User: The target is a phage head-tail adapter protein from Methanobrevibacter: MTIPLFPNEEMCIYTLENKGYDYYGQNNEYVFKEKASIDMQPYSPSSSLREFGKILEDTYTVIFDIDVEISDTDQIIINNVKYEIVGSVETWNHGVLPHKEMLIKKLRKGDP

The starting design is a 90-residue minibinder: MEFYIRFLEKALELLEKGESRIFEYQSKDGKRANAIVPPFPILFEIELFEYDKRKGEWIMIRELESKNKEEFERKLKELIEEFKEILANQ

Predicted complex (target, then binder):
């Protein structure tokens, strides 16, 4: 049995491989790590208000397999849109279906 | 102008090698560039920025987007030649 039970999207995970400074400045490179099936849902307004005191826009809850490795510095691409991880990845090793859960926020296009 | 040319040439090299990367470069003199060179189902994208001191903000000066590798490669080559010509006339 594979988590998520009802995947609706696929995320491409890129891991940071910092090459340091060169003659022109700071260079960051992210190398493709893996693709994973995910259950992606809008972060609920009630949870948003409860946890952050406001409604967070462009934020999604992502549920995926416990065996998928994720680092807080990874970049996520879903349907050609970049997302950043909000907070930390939660690992749920209890109950019937072990899984991971995280919040991601859409990175605005054209915004460095 | 050399910053952008070097950045674009790296993107072309990765594209020709079939390597997938996201890379973000920032110069000390107010230039920034981003690229996504994906393996498949993802948009090829390059964004070039210059910092405008009067406005206090980054301004996008060029953007290339395509879901087609050959189209993206052609546009990228054209942009490189355009910038080289601009540099040669400075």
């Amino acid at each position: 049995m594979t988590i998520p039970l009802f995947p609706n999207e696929e995320m491409c995970i890129y891991t940071l491989e910092n090459k340091g400074y060169d003659y022109y400045g700071q260079n960051n490179e992210y190398v493709f790590k893996e693709k994973a099936s995910i259950d992606m849902q809008p972060y609920s307004p009630s949870s948003s208000l409860r946890e952050f005191g406001k409604i967070l826009e462009d934020t999604y809850t992502v549920i995926f397999d416990i065996d998928v490795e994720i680092s807080d510095t990874d970049q996520i691409i879903i349907n050609n849109v970049k997302y950043e991880i909000v907070g930390s990845v939660e690992t749920w090793n209890h109950g019937v279906l072990p899984h991971k859960e995280m919040l991601i926020k859409k990175l605005r296009k054209g915004d460095p | 102008m050399e910053f952008y040319i070097r950045f674009l040439e790296k993107a072309l090299e990765l594209l020709e090698k079939g390597e997938s990367r996201i890379f973000e470069y920032q110069s000390k003199d107010g230039k920034r560039a981003n690229a996504i060179v994906p393996p498949f189902p993802i948009l090829f994208e390059i964004e070039l920025f210059e910092y405008d001191k009067r406005k206090g903000e980054w301004i996008m000066i060029r953007e290339l987007e395509s879901k087609n590798k050959e189209e993206f490669e052609r546009k990228l080559k054209e942009l490189i030649e355009e910038f080289k010509e601009i540099l040669a006339n400075q």

How does it sit?

Reply: All structures and outcomes here are computed, and none is measured. The binder's first strand pairs with a target strand, its Ile22, Glu24 and Gln26 making backbone hydrogen bonds to target Tyr30, Asn28 and Gln26. Binder Arg21 forms a salt bridge with target Glu29, while later strands meet the target's tail, from Lys109 to Pro112.

User: Binder Tyr25 touches target Asn27 and hydrogen-bonds to target Glu29; binder Arg32 meets target Pro112. After Tyr25Phe and Arg32Met, how well does it bind?

Reply: About as well as before, by prediction, so the start remains the current lead. Both new side chains keep the packing, suggesting that the tyrosine's hydroxyl is dispensable.

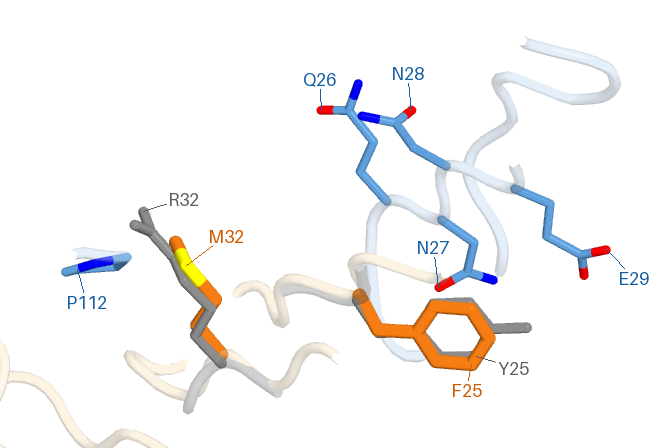
Tyr25Phe and Arg32Met near target Asn27, Glu29 and Pro112, with old side chains gray, new ones orange and target residues blue. Here and below, any dashes link polar atoms that lie close in one sampled model; the text counts only contacts that most of the models share.

User: Binder Trp58 rests against target Pro112. Is binding impaired by Trp58Tyr?

Reply: No, predicted binding is preserved, and the lead stands. The smaller ring finds no lasting contact, so this one seems optional.

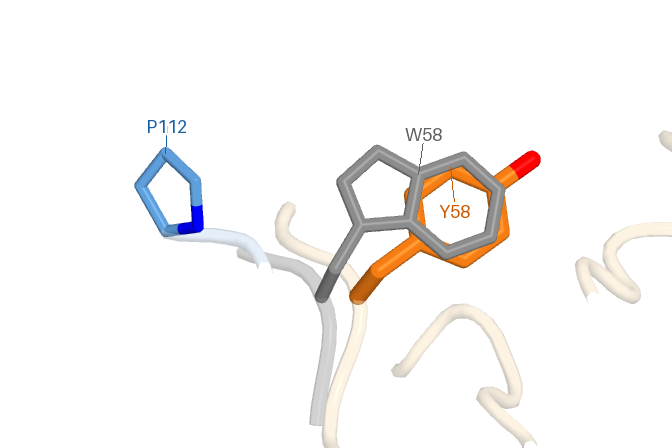
Trp58Tyr beside target Pro112.

User: Report the expected outcome of Tyr25Ile, replacing the ring beside target Asn27 and Glu29.

Reply: Likely impaired relative to the lead. The binder cannot be placed reliably. Since phenylalanine is tolerated, a flat ring may fit here better than a branched side chain.

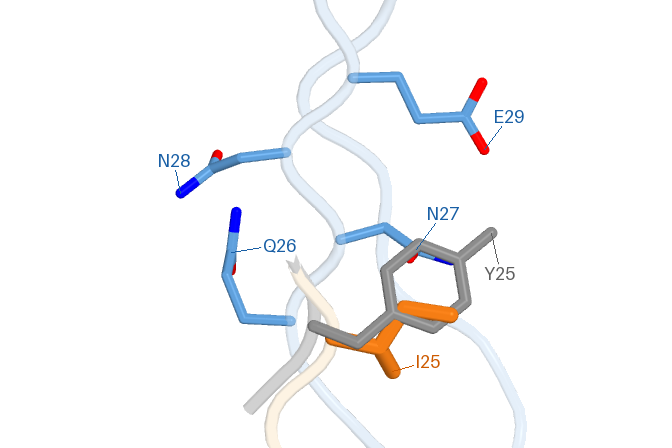
Tyr25Ile near target Asn27 and Glu29.

User: Binder Arg6 pairs with target Asp22 and touches target Tyr24; binder Phe49 meets target Gly110. Do Arg6Lys and Phe49Leu raise, lower or preserve binding?

Reply: They preserve it in the model and are not adopted. Lysine keeps the tyrosine contact without the salt bridge, and leucine only grazes the glycine, suggesting that both sites are peripheral.

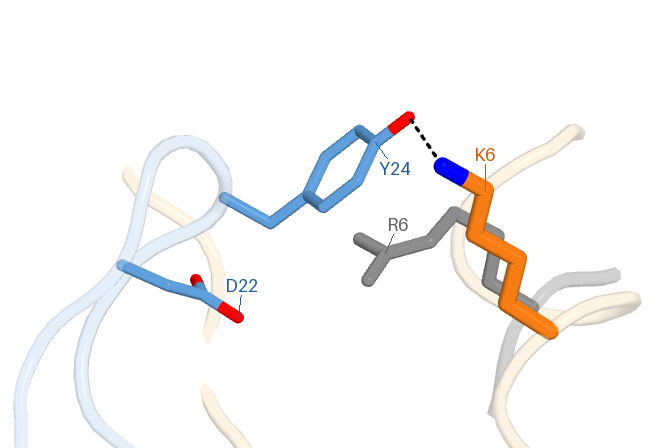
Arg6Lys near target Asp22 and Tyr24.

User: Besides their strand pairing, binder Glu24 and Gln26 offer the glutamate's bonds to target Gln75 and Lys82. How does Glu24Asn with Gln26Phe fare?

Reply: Probably about as well as the lead, which stays. The glutamate's side-chain bonds and position 26's backbone bond disappear, but both new residues reach target Pro112, perhaps compensating.

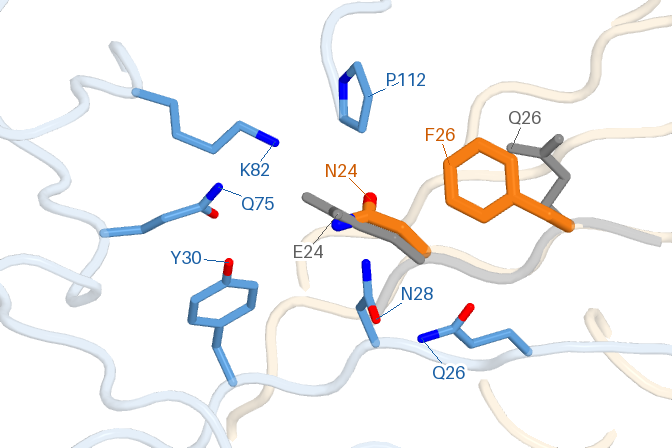
Glu24Asn and Gln26Phe near target Gln75, Lys82 and Pro112.

User: Binder Arg21 pairs with target Glu29 and lies against target Val31. Does Arg21Asp impair binding?

Reply: Yes, predicted binding is severely impaired, with no trustworthy arrangement of the complex. Aspartate probably turns attraction to the glutamate into repulsion.

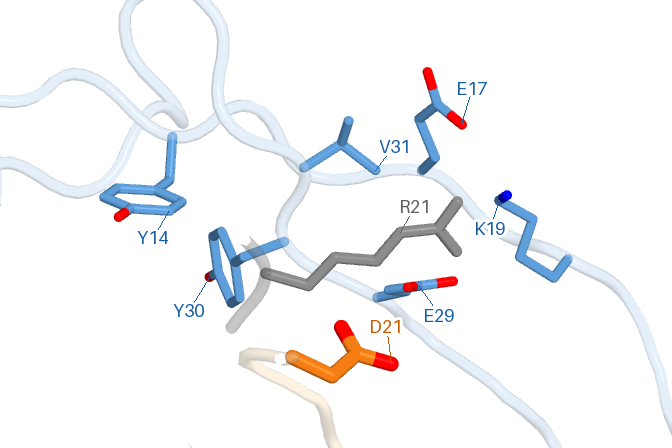
Arg21Asp near target Glu29 and Val31.

User: Binder Phe23 leans on target Glu29. What is expected of Phe23Leu?

Reply: Likely much improved binding, and this becomes the current lead. Leucine keeps that contact, while binder Phe49 gains target Pro112 and binder Met60 gains target Gly110. The smaller side chain may let the sheet settle better, though the local contacts don't explain so large a gain.

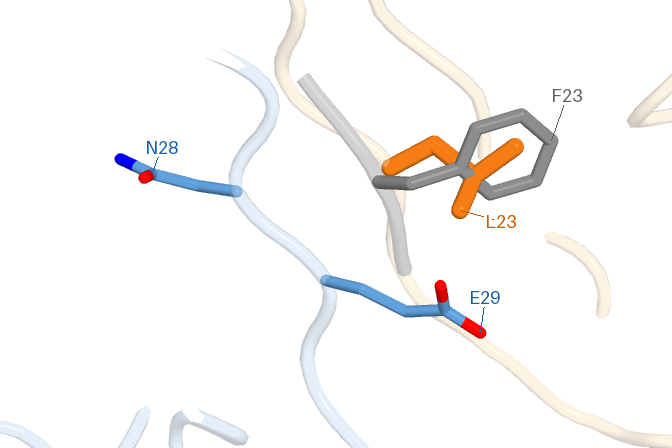
Phe23Leu beside target Asn28 and Glu29.

User: Consider Leu23Asn with Tyr25Gln, at positions touching target Glu29 and Asn27. Which way does binding move?

Reply: Sharply down, by prediction, leaving the binder's placement uncertain. Polar amides may lose useful packing along the strand, but neither substitution can be blamed alone.

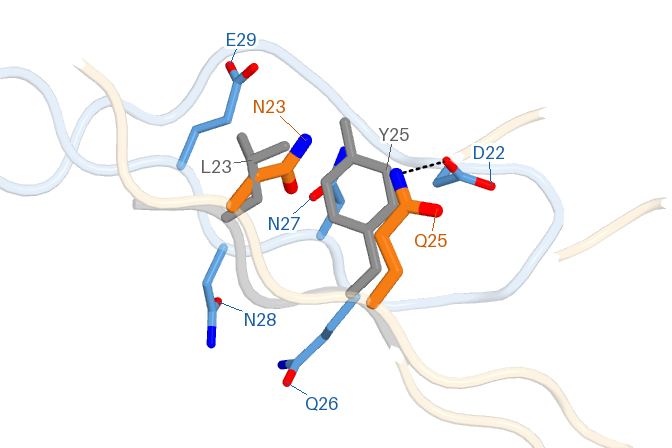
Leu23Asn and Tyr25Gln near target Asn27 and Glu29.

User: Binder Phe40 and Glu45 brush target Cys12 and Lys109, respectively. How well does it bind after Phe40Lys and Glu45Leu?

Reply: Less well, the prediction says. Binder Lys40 makes a backbone hydrogen bond to target Tyr14, but Leu45 has no steady partner and binder Pro39 leaves target Phe32. Adding positive charge and removing negative charge may be unfavorable near the target's lysines.

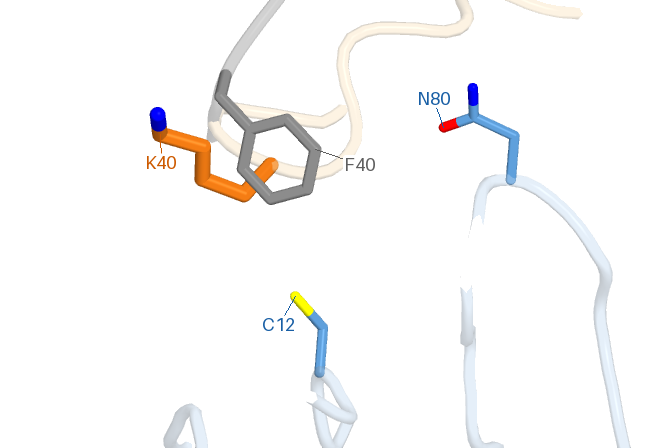
Phe40Lys near target Cys12 and Asn80.

User: Binder Arg21 and Glu24 form salt bridges with target Glu29 and Lys82. Is binding impaired by Arg21Met with Glu24Arg?

Reply: Yes, heavily in the model, which finds no dependable fit. Neither salt bridge is chemically possible now, and arginine may repel the lysine.

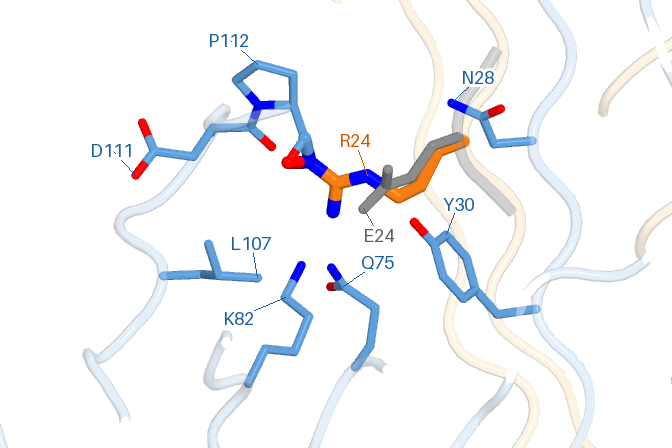
Glu24Arg near target Gln75 and Lys82.

User: Binder Ile36 contacts target Ile77, and binder Leu43 target Asn80. Report the expected outcome of Ile36Glu with Leu43Phe.

Reply: Likely comparable, so the lead is unchanged. Phenylalanine keeps the asparagine contact, while glutamate trades hydrophobic packing for a salt bridge with target Lys82, perhaps an even exchange.

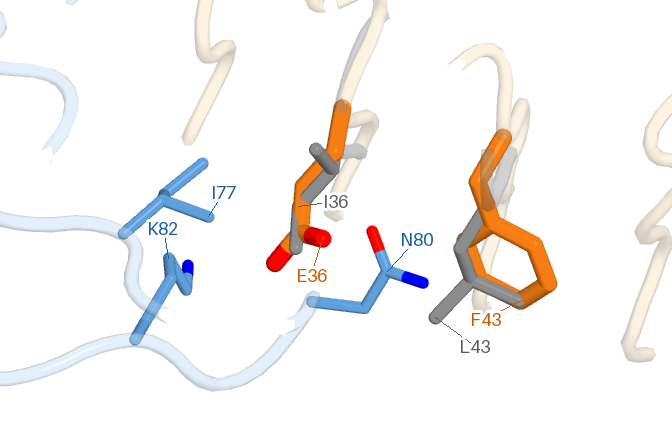
Ile36Glu and Leu43Phe near target Ile77, Asn80 and Lys82.

User: Binder Leu14 has no stable target contact, and Phe40 skims target Cys12. Do Leu14Lys and Phe40Glu raise, lower or preserve binding?

Reply: They raise predicted binding, and both join the current lead. Binder Lys14 takes over the salt bridge to target Glu29 from binder Lys10, and the new glutamate pairs with target Lys35. Matching charges plausibly helps, though the two contributions aren't separated.

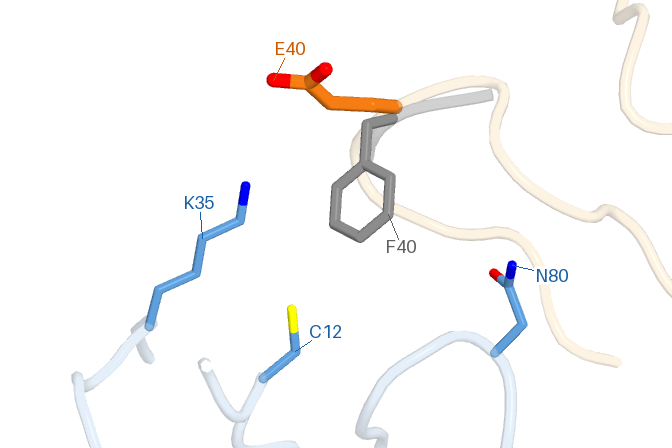
Phe40Glu near target Cys12 and Lys35.

User: Binder Ile22 nestles among target Tyr14, Tyr30 and Ile77. How well does the Ile22Met variant bind?

Reply: It is predicted to bind less well. Methionine also reaches target Gln75 and Lys82, but binder Ser20 loses its hydrogen bond to target Tyr14. Compact, strand-favoring isoleucine probably fits better than a flexible chain that touches more.

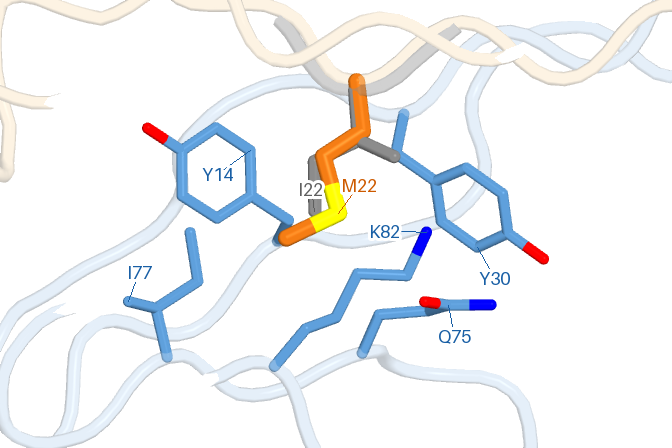
Ile22Met among target Tyr14, Tyr30 and Ile77.

User: Binder Pro39 sits against target Phe32. Does Pro39Leu impair binding?

Reply: No, modelled binding is preserved, and proline stays. Leucine keeps the contact and adds a backbone hydrogen bond to target Tyr14, possibly offset by a lost one between binder Ser20 and target Phe32.

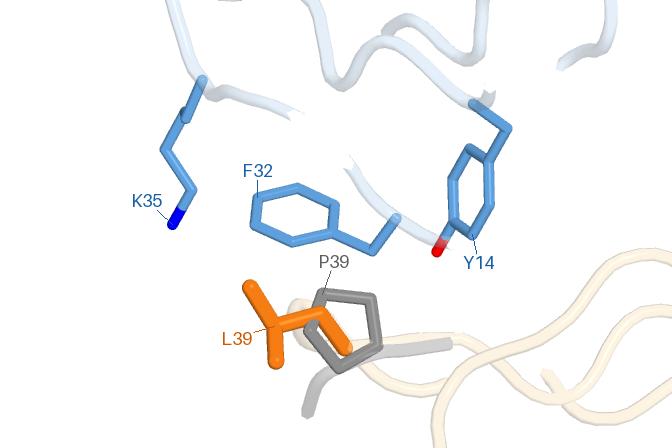
Pro39Leu near target Tyr14 and Phe32.

User: Binder Glu24 bonds to target Gln75 and Lys82, and binder Ile36 touches target Ile77. What is expected of Glu24Tyr with Ile36Ser?

Reply: Likely greatly impaired binding. Tyrosine keeps the backbone pairing and meets target Pro112, while serine hydrogen-bonds to target Lys82. Each position tolerates a change in other variants, so losing the salt bridge and hydrophobic contact together may be the problem.

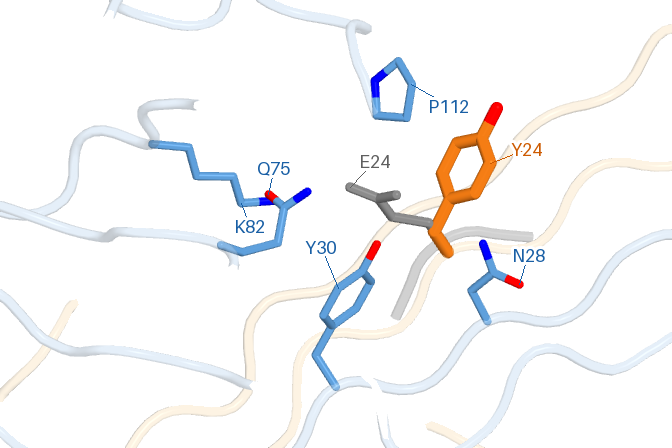
Glu24Tyr near target Gln75, Lys82 and Pro112.

User: Consider Ser27Ile, where the serine lightly contacts target Tyr24 and Gly25. What happens to binding?

Reply: Predicted binding drops. Isoleucine presses against target Tyr24, which loses its backbone bond to binder Lys28 and its contact with binder Glu2. The added bulk may pry open this end of the pairing.

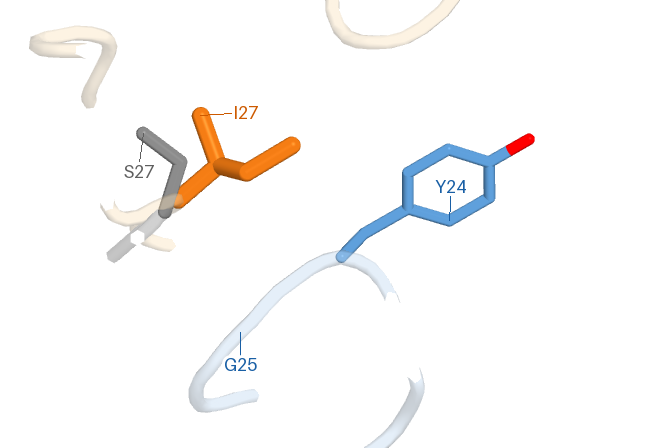
Ser27Ile beside target Tyr24 and Gly25.

User: Binder Ser20 hydrogen-bonds to target Tyr14 and Phe32, and binder Ile42 grazes target Asn80. How well does it bind after Ser20Tyr and Ile42Gly?

Reply: Better than before, by prediction, and both are carried forward. Tyrosine gives up the bond to target Tyr14 but lies against target Phe32, keeping that backbone bond. Glycine still makes little contact. Aromatic packing or a freer loop could be responsible.

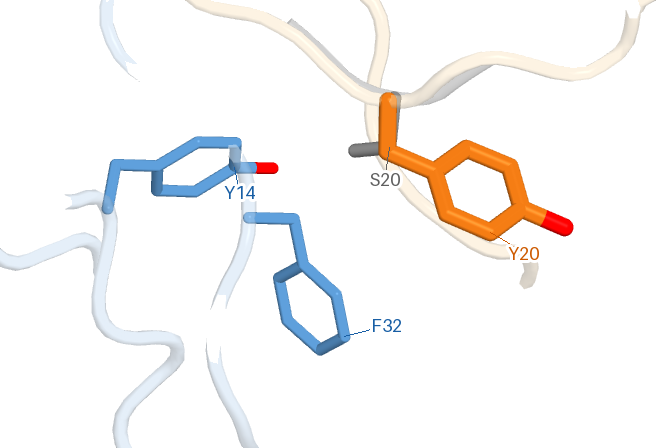
Ser20Tyr near target Tyr14 and Phe32.

User: Binder Arg6 touches target Tyr24, as binder Phe3 faintly does. Is binding impaired by Phe3Val with Arg6Gly?

Reply: No, it is expected to hold, and the lead stays. Both positions lose contact, while binder Lys10 regains target Glu29 and the first strand adds contacts, which may compensate.

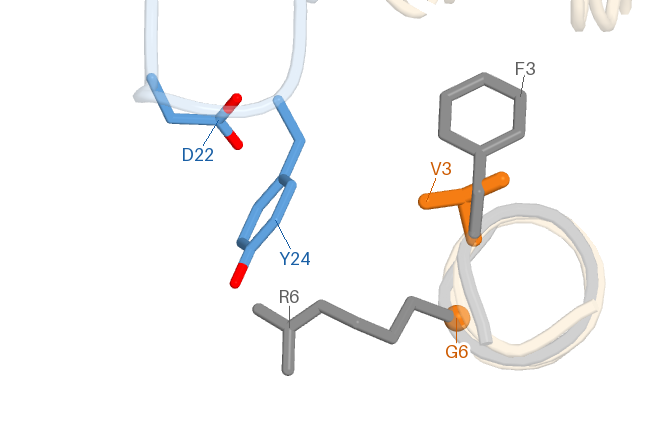
Phe3Val and Arg6Gly near target Asp22 and Tyr24.

User: Binder Tyr20 and Gln26 pair with target Phe32 and Gln26. Report the expected outcome of Tyr20Ser with Gln26Lys.

Reply: Likely comparable, so neither is adopted. Both backbone bonds persist, and serine also contacts target Phe32. This hints that binder Gly42 matters in the earlier gain, although the accompanying lysine prevents a clean test.

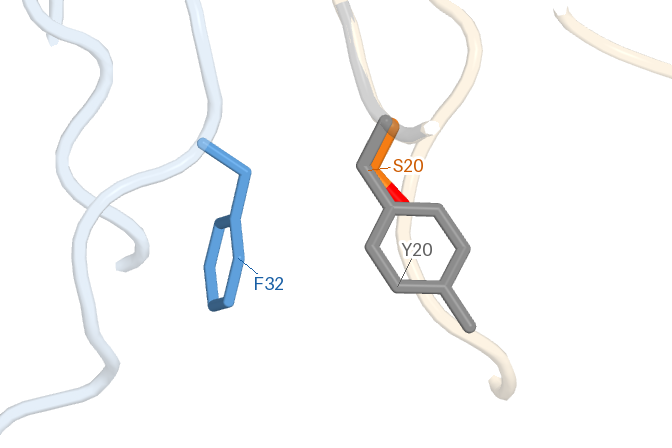
Tyr20Ser beside target Phe32.

User: Which design comes out best overall?

Reply: The one carrying Leu14Lys, Ser20Tyr, Phe23Leu, Phe40Glu and Ile42Gly, which has a confidently modelled interface and is predicted to bind far better than the start.

Its sequence is: MEFYIRFLEKALEKLEKGEYRILEYQSKDGKRANAIVPPEPGLFEIELFEYDKRKGEWIMIRELESKNKEEFERKLKELIEEFKEILANQ

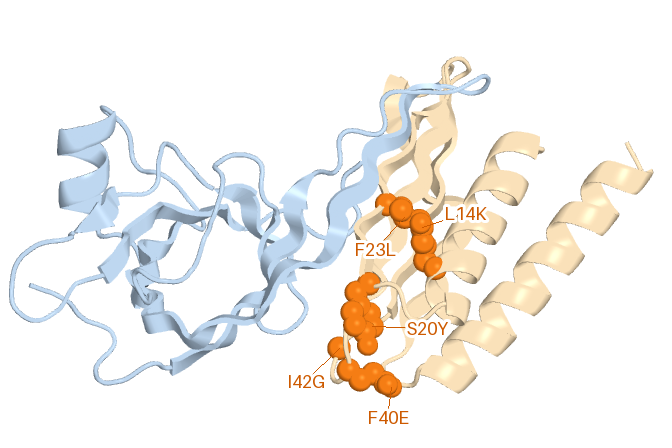
The whole final complex, target pale blue and binder pale orange, with side chains that differ from the start as orange spheres.

User: What does this target want from a binder?

Reply: The predictions favor a paired strand spanning roughly binder positions 20 to 28. Along it, they prefer arginine at 21 facing target Glu29, isoleucine at 22 against target Tyr14, Tyr30 and Ile77, an aromatic ring at 25 and a small residue at 27. Leucine at 23 gives the clearest gain from one substitution. Glutamate at 24 suits target Gln75 and Lys82, though asparagine is tolerated alongside Gln26Phe.

Around that strand, they favor binder Lys14 with Glu40, opposite target Glu29 and Lys35, and binder Tyr20 with Gly42, each supported only as a pair. Binder positions 3, 6, 32, 39, 43, 49 and 58 accept the substitutions tried.

They disfavor an acid at 21, methionine at 22 and isoleucine at 25 or 27. They also disfavor amides at both 23 and 25, lysine at 40 with leucine at 45, and a bulky replacement at 24 combined with loss of binder Arg21 or Ile36.